# Shaping a minibinder for a nucleotidyltransferase

How does a small helical protein hold on to a surface that is partly oily and partly polar? The site on this target, a nucleotidyltransferase family protein from Alphaproteobacteria, mixes hydrophobic side chains with loops bearing charges and backbone groups. A binder has to cover the former while offering the latter partners to replace the water it displaces.

The target sequence: MPLRKTIEVVAKLAADGVMRQYAIAGAVAALNYIQPTLTEDLDILVSLEGFEERGSGLILLTPIERALAKLGYAERSDVGIRVEGWPVQFLPVASPLDEEALFQAAEVELRHGEEPAFKVRVLRAEHVVATALRLGRLKDLARIEAFLDQGAVDLVSLKAVLQRHELMPAWKVFLSKSGKQDPLE

The starting minibinder, 65 residues long: NSVSSAEVQYFYKLIDLFEFIPTKNLKKVEKQVERALKEVEDPENREILERVLREIREVLEARAR

The two are predicted to dock like this:
């Protein structure tokens, strides 16, 4: 199932005002920058109007869930809602890092065969790295290593993001685990 | 036969993601598939790789327009 179909549904929700803004995050965002790896999920960073509670993803996501159900997408998985064959995890903005990542997201144009050109929003490389660093799972750290090994992130921009969002201690932990010399020095 | 079915399935599953892969990296995938086609002996795996190659080229051609 082409991932484009799934993203078209997400973009329709944004165009309809269900969410104020979105951006592709995580492993799918990384495809824009590094050599591809398989992924089974689509992570979408979102901002919504009128949030009443923080830390309650279920309550924060109700407008999205209702809109998707009206479009016929009501099947849930362990990680999210299945949309056109892909489990979609909606990640509400919860920090200044998330706000920055969403606001500065890049537009990427998708083209395939005779399909019309379609523009989507994708996190910038420095934000894919910073959010992976914040999560710190083995697969997230492997993603950071791939960005560094492939020269796929601007190191000046990355350093600024990490300093601004107080991620330099996490960066030192990553370096100790990976055995890399610090490329930010 | 040095091309495994796992490698063929990796390329096949990647089809759904090609539109999100930039041209530079997609051209590297194209070369990997072309190399695999030279070594594949199983007819079913050859057919899958030929489809993968067509899908890559359709994306690359659309981007060139």

All structures and outcomes here come from a structure prediction model, and real binding may differ. Each step makes one mutation in the binder and compares the result with the working design, the best one so far.

## K28R

Lys28, in the binder's second helix, rests against the target's Gln35. Does it matter if arginine carries the positive charge instead?

The calculation has no real preference, so lysine stays. Arg28 leans on the same glutamine and appears to do the same job. A salt bridge also forms between the binder's Arg65 and the target's Glu114, without evident benefit.

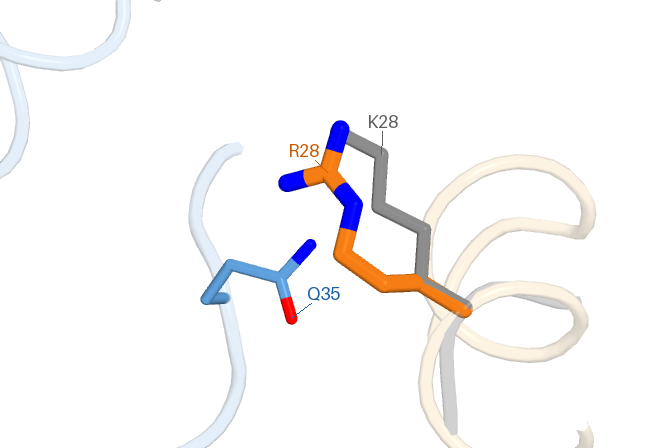
K28R beside the target's Gln35, with the old side chain in gray, the new one in orange and target residues in blue. Only one of the repeated predictions is pictured each time, with dashes for its possible hydrogen bonds; the discussion ignores those that don't recur across predictions.

## E58L

Glu58, in the third helix, has no steady contact with the target. What happens when this acid becomes a hydrophobic leucine?

The mutation is favored by the calculation and enters the working design. Leu58 lies against the target's His112 and Gly113, and its backbone hydrogen-bonds to that of Gly113. The binder's Glu19 gains a hydrogen bond to the backbone of target Arg111, and binder Arg65 pairs with target Glu114, while binder Lys28 loses its contact. Leucine probably gives this target loop a nonpolar surface to settle on, bringing polar partners into line.

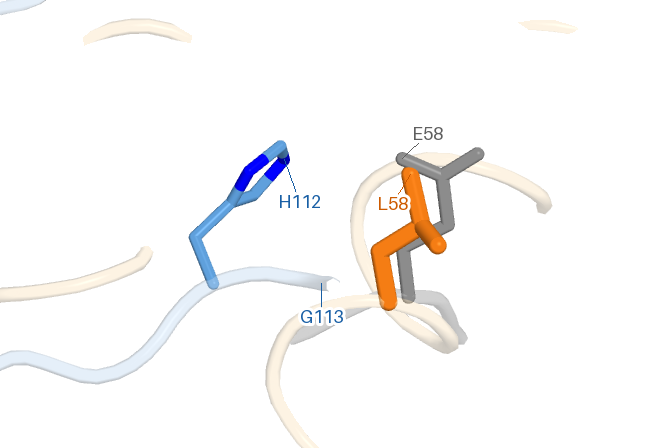
E58L with the target's His112 and Gly113.

## E44A

Glu44, also in the third helix, makes no lasting contact with the target. How does the design respond to trimming it to alanine?

The calculation disfavors the change, and it is dropped. Ala44 makes no contact either, yet the binder's Glu19 and Leu58 lose their hydrogen bonds to the target's backbone, and its Phe20 parts from target Val28. The effect is presumably indirect, and the contacts do not reveal its cause.

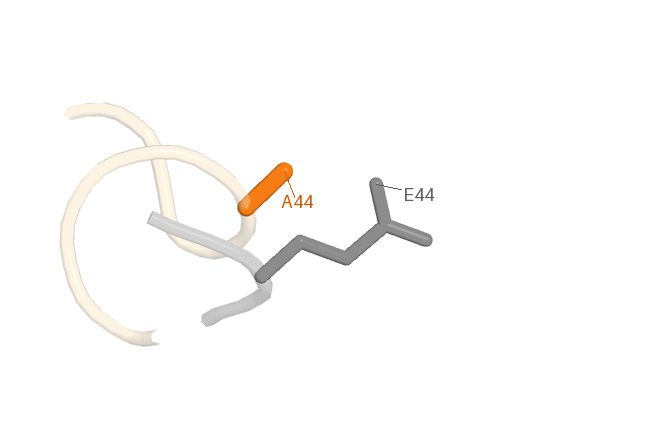
E44A, with no target residue close enough to draw.

## Q9R

Gln9 belongs to the first helix and has no steady partner on the target. What does a longer, positively charged arginine do here?

It is disfavored by the calculation, so glutamine remains. Arg9 finds no partner, while the binder's Glu19 loses touch with the target's Leu110 and Arg111, hydrogen bond included. That loss may account for the outcome, though how position 9 brings it about is unclear.

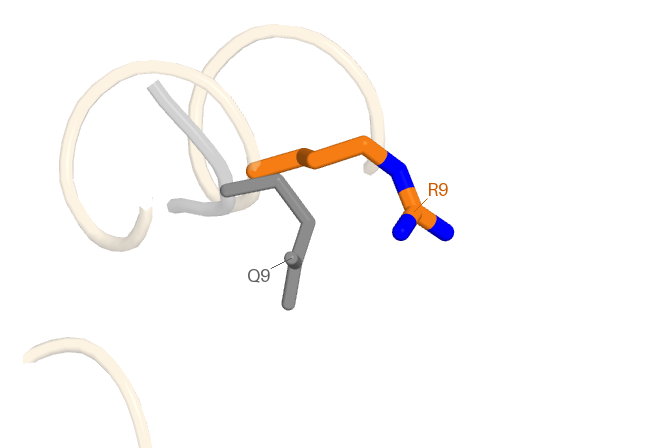
Q9R, with no target residue near enough to show.

## R63N

Near the end of the third helix, Arg63 lies against the target's Arg111. Is a short, neutral asparagine a better or worse neighbor for that positive charge?

The calculation disfavors asparagine in this design, and Arg63 is kept. Asn63 only grazes the target's Arg111, and the binder's Glu19 again loses its contacts with target Leu110 and Arg111. Arginines can stack despite their like charges, so the longer side chain may help steady this loop.

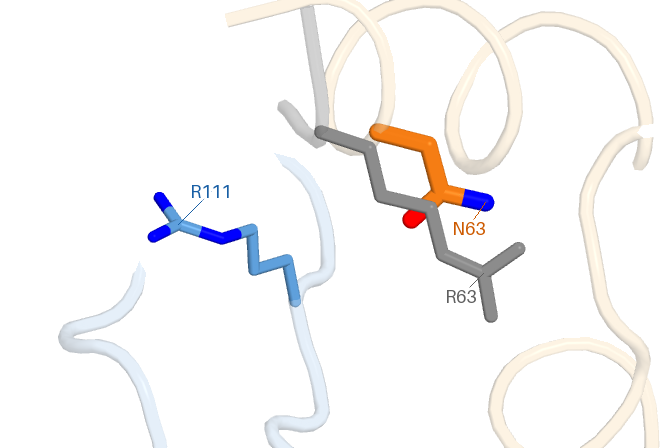
R63N beside the target's Arg111.

## F20R

Phe20, at the end of the first helix, sits among the target's Leu3, Ile7, Ile24, Val28, Leu31 and Leu110. Can arginine, also large and flat at its tip, take its place?

This mutation is strongly disfavored by the calculation and is discarded. The model can no longer place the binder with confidence, so no new contacts can be described. The likely reason is that a charge is costly to bury among hydrocarbon side chains, which suit a phenyl ring well.

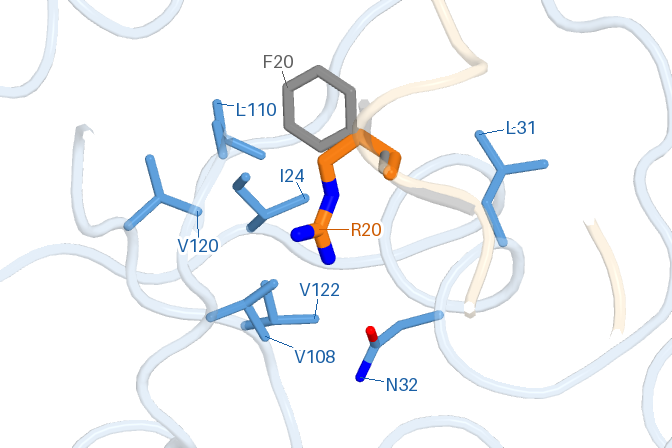
F20R overlaid on the earlier design's pose, with target residues including Ile24, Leu31, Asn32 and Leu110.

## P22S

Pro22, in the loop after the first helix, touches the target's Asn32. What follows from exchanging its rigid ring for serine?

Serine is favored by the calculation and joins Leu58 in the working design. Ser22 forms a backbone-to-backbone hydrogen bond with the target's Leu31, and the binder's Ile21 now touches that leucine too, although binder Val59 eases away from target His112. Proline has no backbone NH to donate, so the gain plausibly comes from supplying one and letting the loop sit closer.

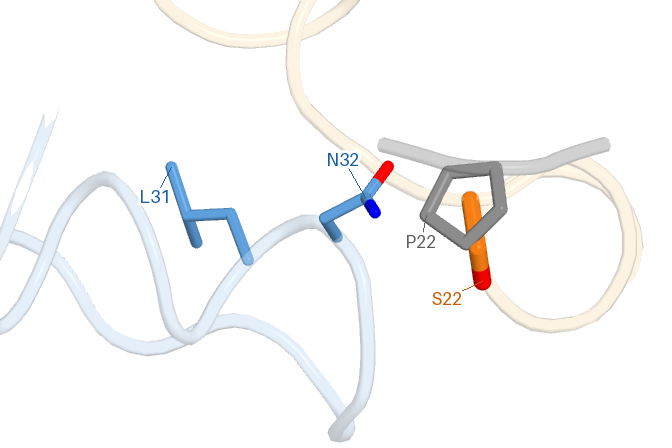
P22S with the target's Leu31 and Asn32.

## V59Y

Val59, in the third helix, now only brushes the target's Arg111 and His112. What would a large aromatic tyrosine do in this space?

The calculation disfavors it by a wide margin, and valine stays. Tyr59 does contact the target's His112 and hydrogen-bonds to it, and the binder's Asn25 and Lys28 gain contacts elsewhere. But binder Glu55 loses its own bond to that histidine, Glu19 loses its bond to target Arg111, and Leu17 separates from target Leu3. The ring seems too bulky to fit without displacing established interactions.

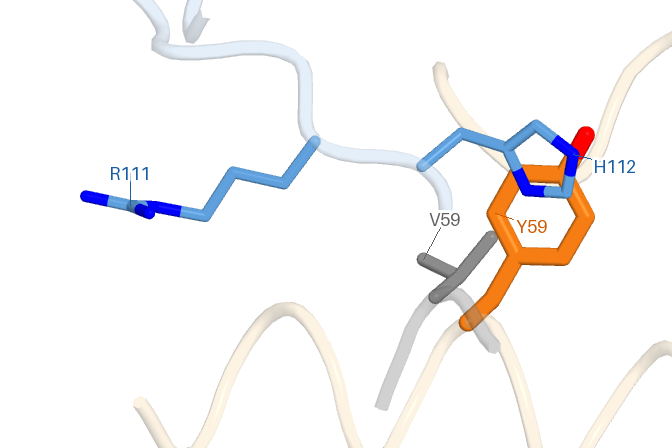
V59Y beside the target's Arg111 and His112.

## K13N

Lys13, in the first helix, lies along the target's Leu38. Do its length and charge matter, if asparagine is put there?

The calculation rates the two about equally, leaving lysine in place. Asn13 still touches the same leucine, which suggests that this contact needs neither a charge nor a long side chain.

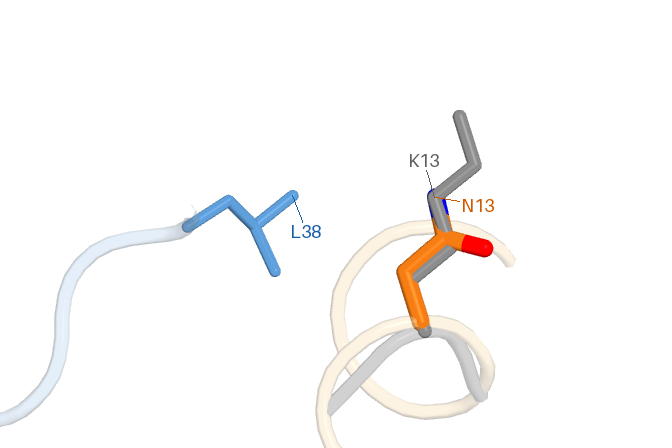
K13N beside the target's Leu38.

## A6Y

Ala6, early in the first helix, has no steady contact with the target. What comes of the much larger tyrosine?

It is neither favored nor disfavored, and alanine is retained. Tyr6 makes no steady contact either, so its extra surface apparently has nothing on the target to cover.

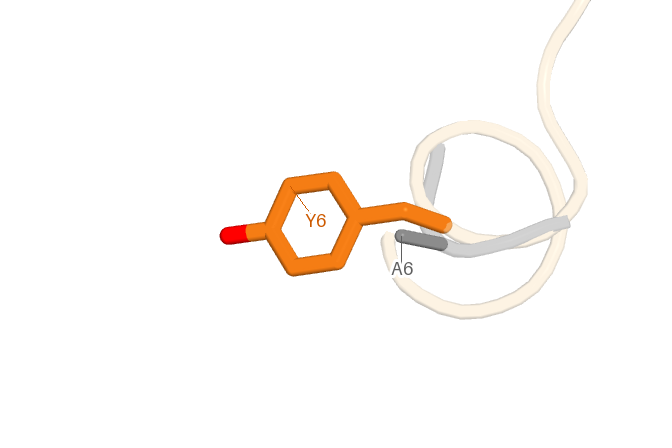
A6Y, with no target residue within drawing range.

## Q9R with Ser22 present

Gln9 still has no partner on the target, but the working design now carries Ser22. How does arginine fare in this setting?

This time the calculation is indifferent, and Gln9 stays. Arg9 again makes no steady contact, but the binder's Glu19 keeps its partners. The earlier penalty may have depended on the surrounding sequence or on variation between predictions.

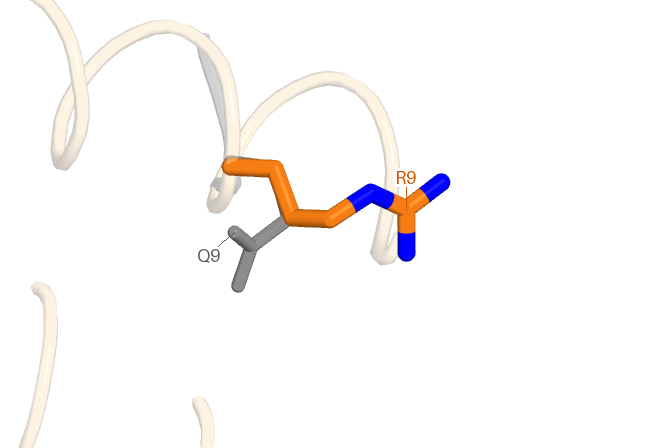
Q9R in the Ser22 design, with no target residue close enough to draw.

## T23E

Thr23 begins the second helix and does not engage the target. Does a negative charge here alter anything?

The outcome is essentially unchanged, so threonine remains. Glu23 also stays clear of the target, and its charge presumably faces water.

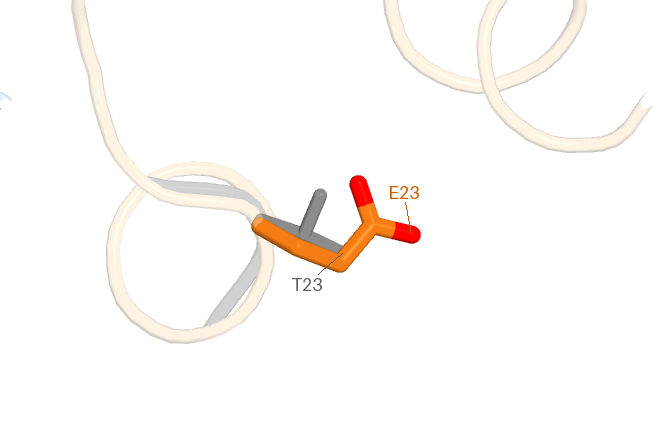
T23E, with no target residue near enough to show.

## R63N with Ser22 present

The binder's Arg63 still rests on the target's Arg111. What does asparagine do now that position 22 is serine?

The calculation finds little to choose between them, and arginine is kept. As before, Asn63 scarcely reaches the target's Arg111, and binder Glu19 loses target Leu110 and Arg111. Now, however, Glu19 hydrogen-bonds to the target's His112, and binder Asn25 to the backbone of target Tyr33. These bonds may offset the loss, making any support from Arg63 replaceable.

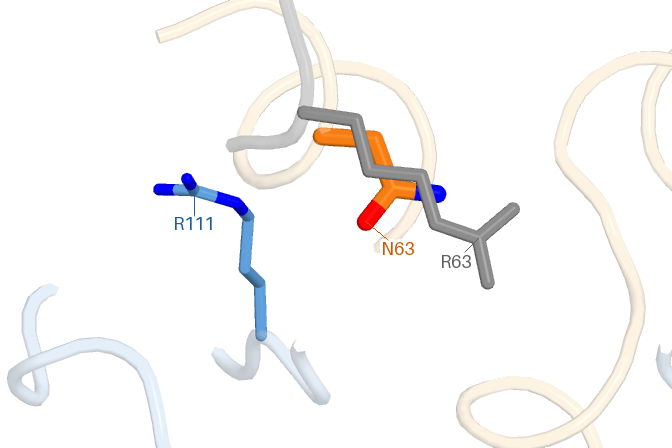
R63N in the Ser22 design, beside the target's Arg111.

## I21V

Ile21, in the binder's loop, touches the target's Leu31 and Pro36. What is the effect of valine, one carbon smaller?

The calculation leans neither way, and isoleucine stays. Val21 reaches both target residues, so either branched hydrophobic side chain seems sufficient.

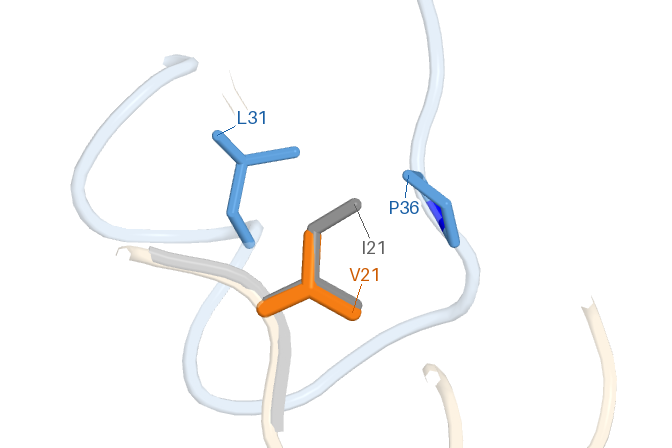
I21V with the target's Leu31 and Pro36.

## E55F

Glu55, in the third helix, hydrogen-bonds to the target's His112. How does phenylalanine, which could in principle stack on a histidine, compare?

Phenylalanine is disfavored by the calculation and is not adopted. Phe55 hardly meets the histidine, and the binder's Leu58 loses contact with it as well. Binder Glu19 gives up its bond to target Arg111, although Asn25 gains one to the backbone of target Tyr33. A polar partner probably holds the histidine in a way this ring cannot.

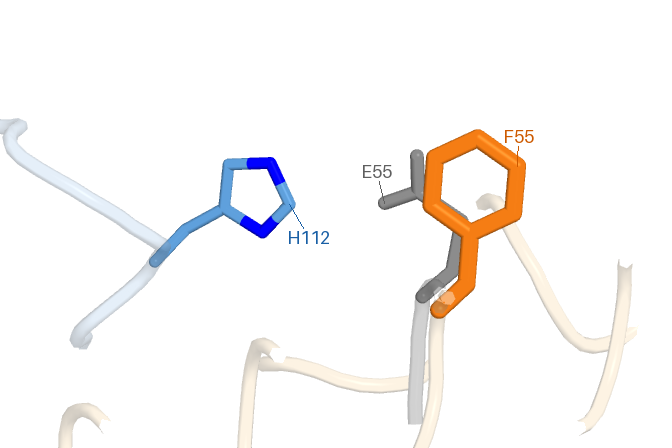
E55F beside the target's His112.

## V29F

Val29, in the second helix, sits against the target's Pro36. Does an aromatic ring suit this proline more or less than valine does?

The calculation disfavors phenylalanine, so valine is retained. Phe29 has no steady target contact, and the binder's Leu14 also loses the proline. Binder Tyr10 moves its hydrogen bond from the backbone of target Pro36 to that of Leu38, which binder Leu17 now touches. The ring is probably too large for this spot and shifts the target's loop.

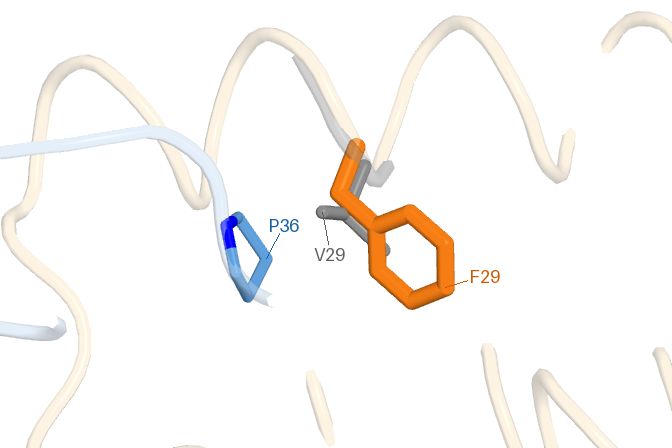
V29F beside the target's Pro36.

## V59T

The binder's Val59 remains in light contact with the target's Arg111 and His112. What about threonine, similar in shape but with a hydroxyl?

The calculation treats it much like valine, which stays. Thr59 hydrogen-bonds to the target's His112 with no losses elsewhere. Since tyrosine also bonded to that histidine, its penalty probably came from size, and the bond itself appears to add little.

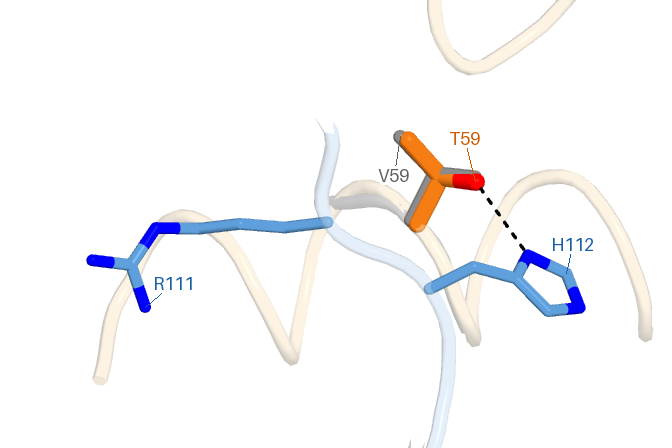
V59T with the target's Arg111 and His112.

## R65A

The binder's last residue, Arg65, hydrogen-bonds to the backbone of the target's Gly113 and forms a salt bridge with its Glu114. What happens if it is cut back to alanine?

The change is neither favored nor disfavored by the calculation, and arginine remains. Ala65 loses both interactions, while binder Val59 regains contact with target His112. Exposed bonds at a mobile chain end compete with water, which may be why they count for so little.

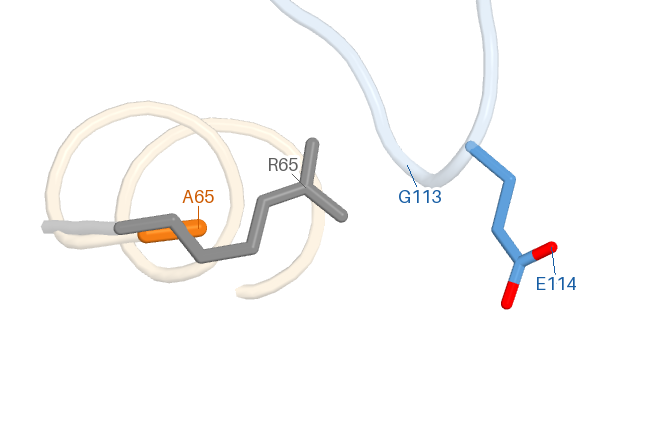
R65A with the target's Gly113 and Glu114.

## What this target wants from a binder

The best design carries E58L+P22S. The calculation strongly favors it over the starting design and predicts its interface with confidence.

Its sequence: NSVSSAEVQYFYKLIDLFEFISTKNLKKVEKQVERALKEVEDPENREILERVLREIRLVLEARAR

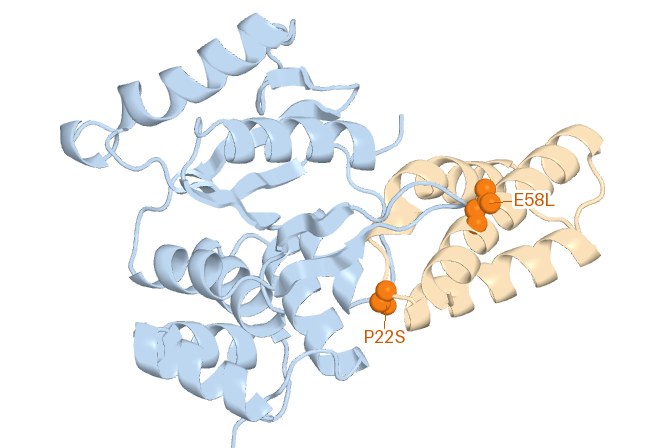
The final complex, with the target in pale blue, the binder in pale orange and the side chains changed by E58L+P22S as orange spheres.

The predictions favor a hydrophobic center, with the binder's Phe20 buried among the target's aliphatic side chains and its Leu17 against target Leu3, Leu31 and Trp86. Around the target's Pro36, they favor compact nonpolar residues: isoleucine or valine at binder position 21, and valine at 29. The binder's Leu14 and Tyr10 also cover this loop, though neither was varied.

At the edges, the predictions favor pairing with the target's backbone. Serine at binder position 22 does so at target Leu31, and the unvaried Asp16 and Asn25 do so at the target's N-terminus and Ile34. For the target loop around His112, they favor leucine at binder position 58, a hydrogen-bonding glutamate at 55 and a small residue at 59. The binder's Glu19 links that loop to the target's Arg4, and its bond to target Arg111 disappears in several disfavored variants.

The predictions argue against a buried charge at binder position 20 and against aromatic rings at 29, 55 and 59. The substitutions tried at 6, 13, 23, 28 and 65 make little difference, and those at 9 and 63 bring no gain in either setting. Even a position away from the target, such as 44, can carry a predicted cost, so each mutation is best judged by what it does to the whole interface.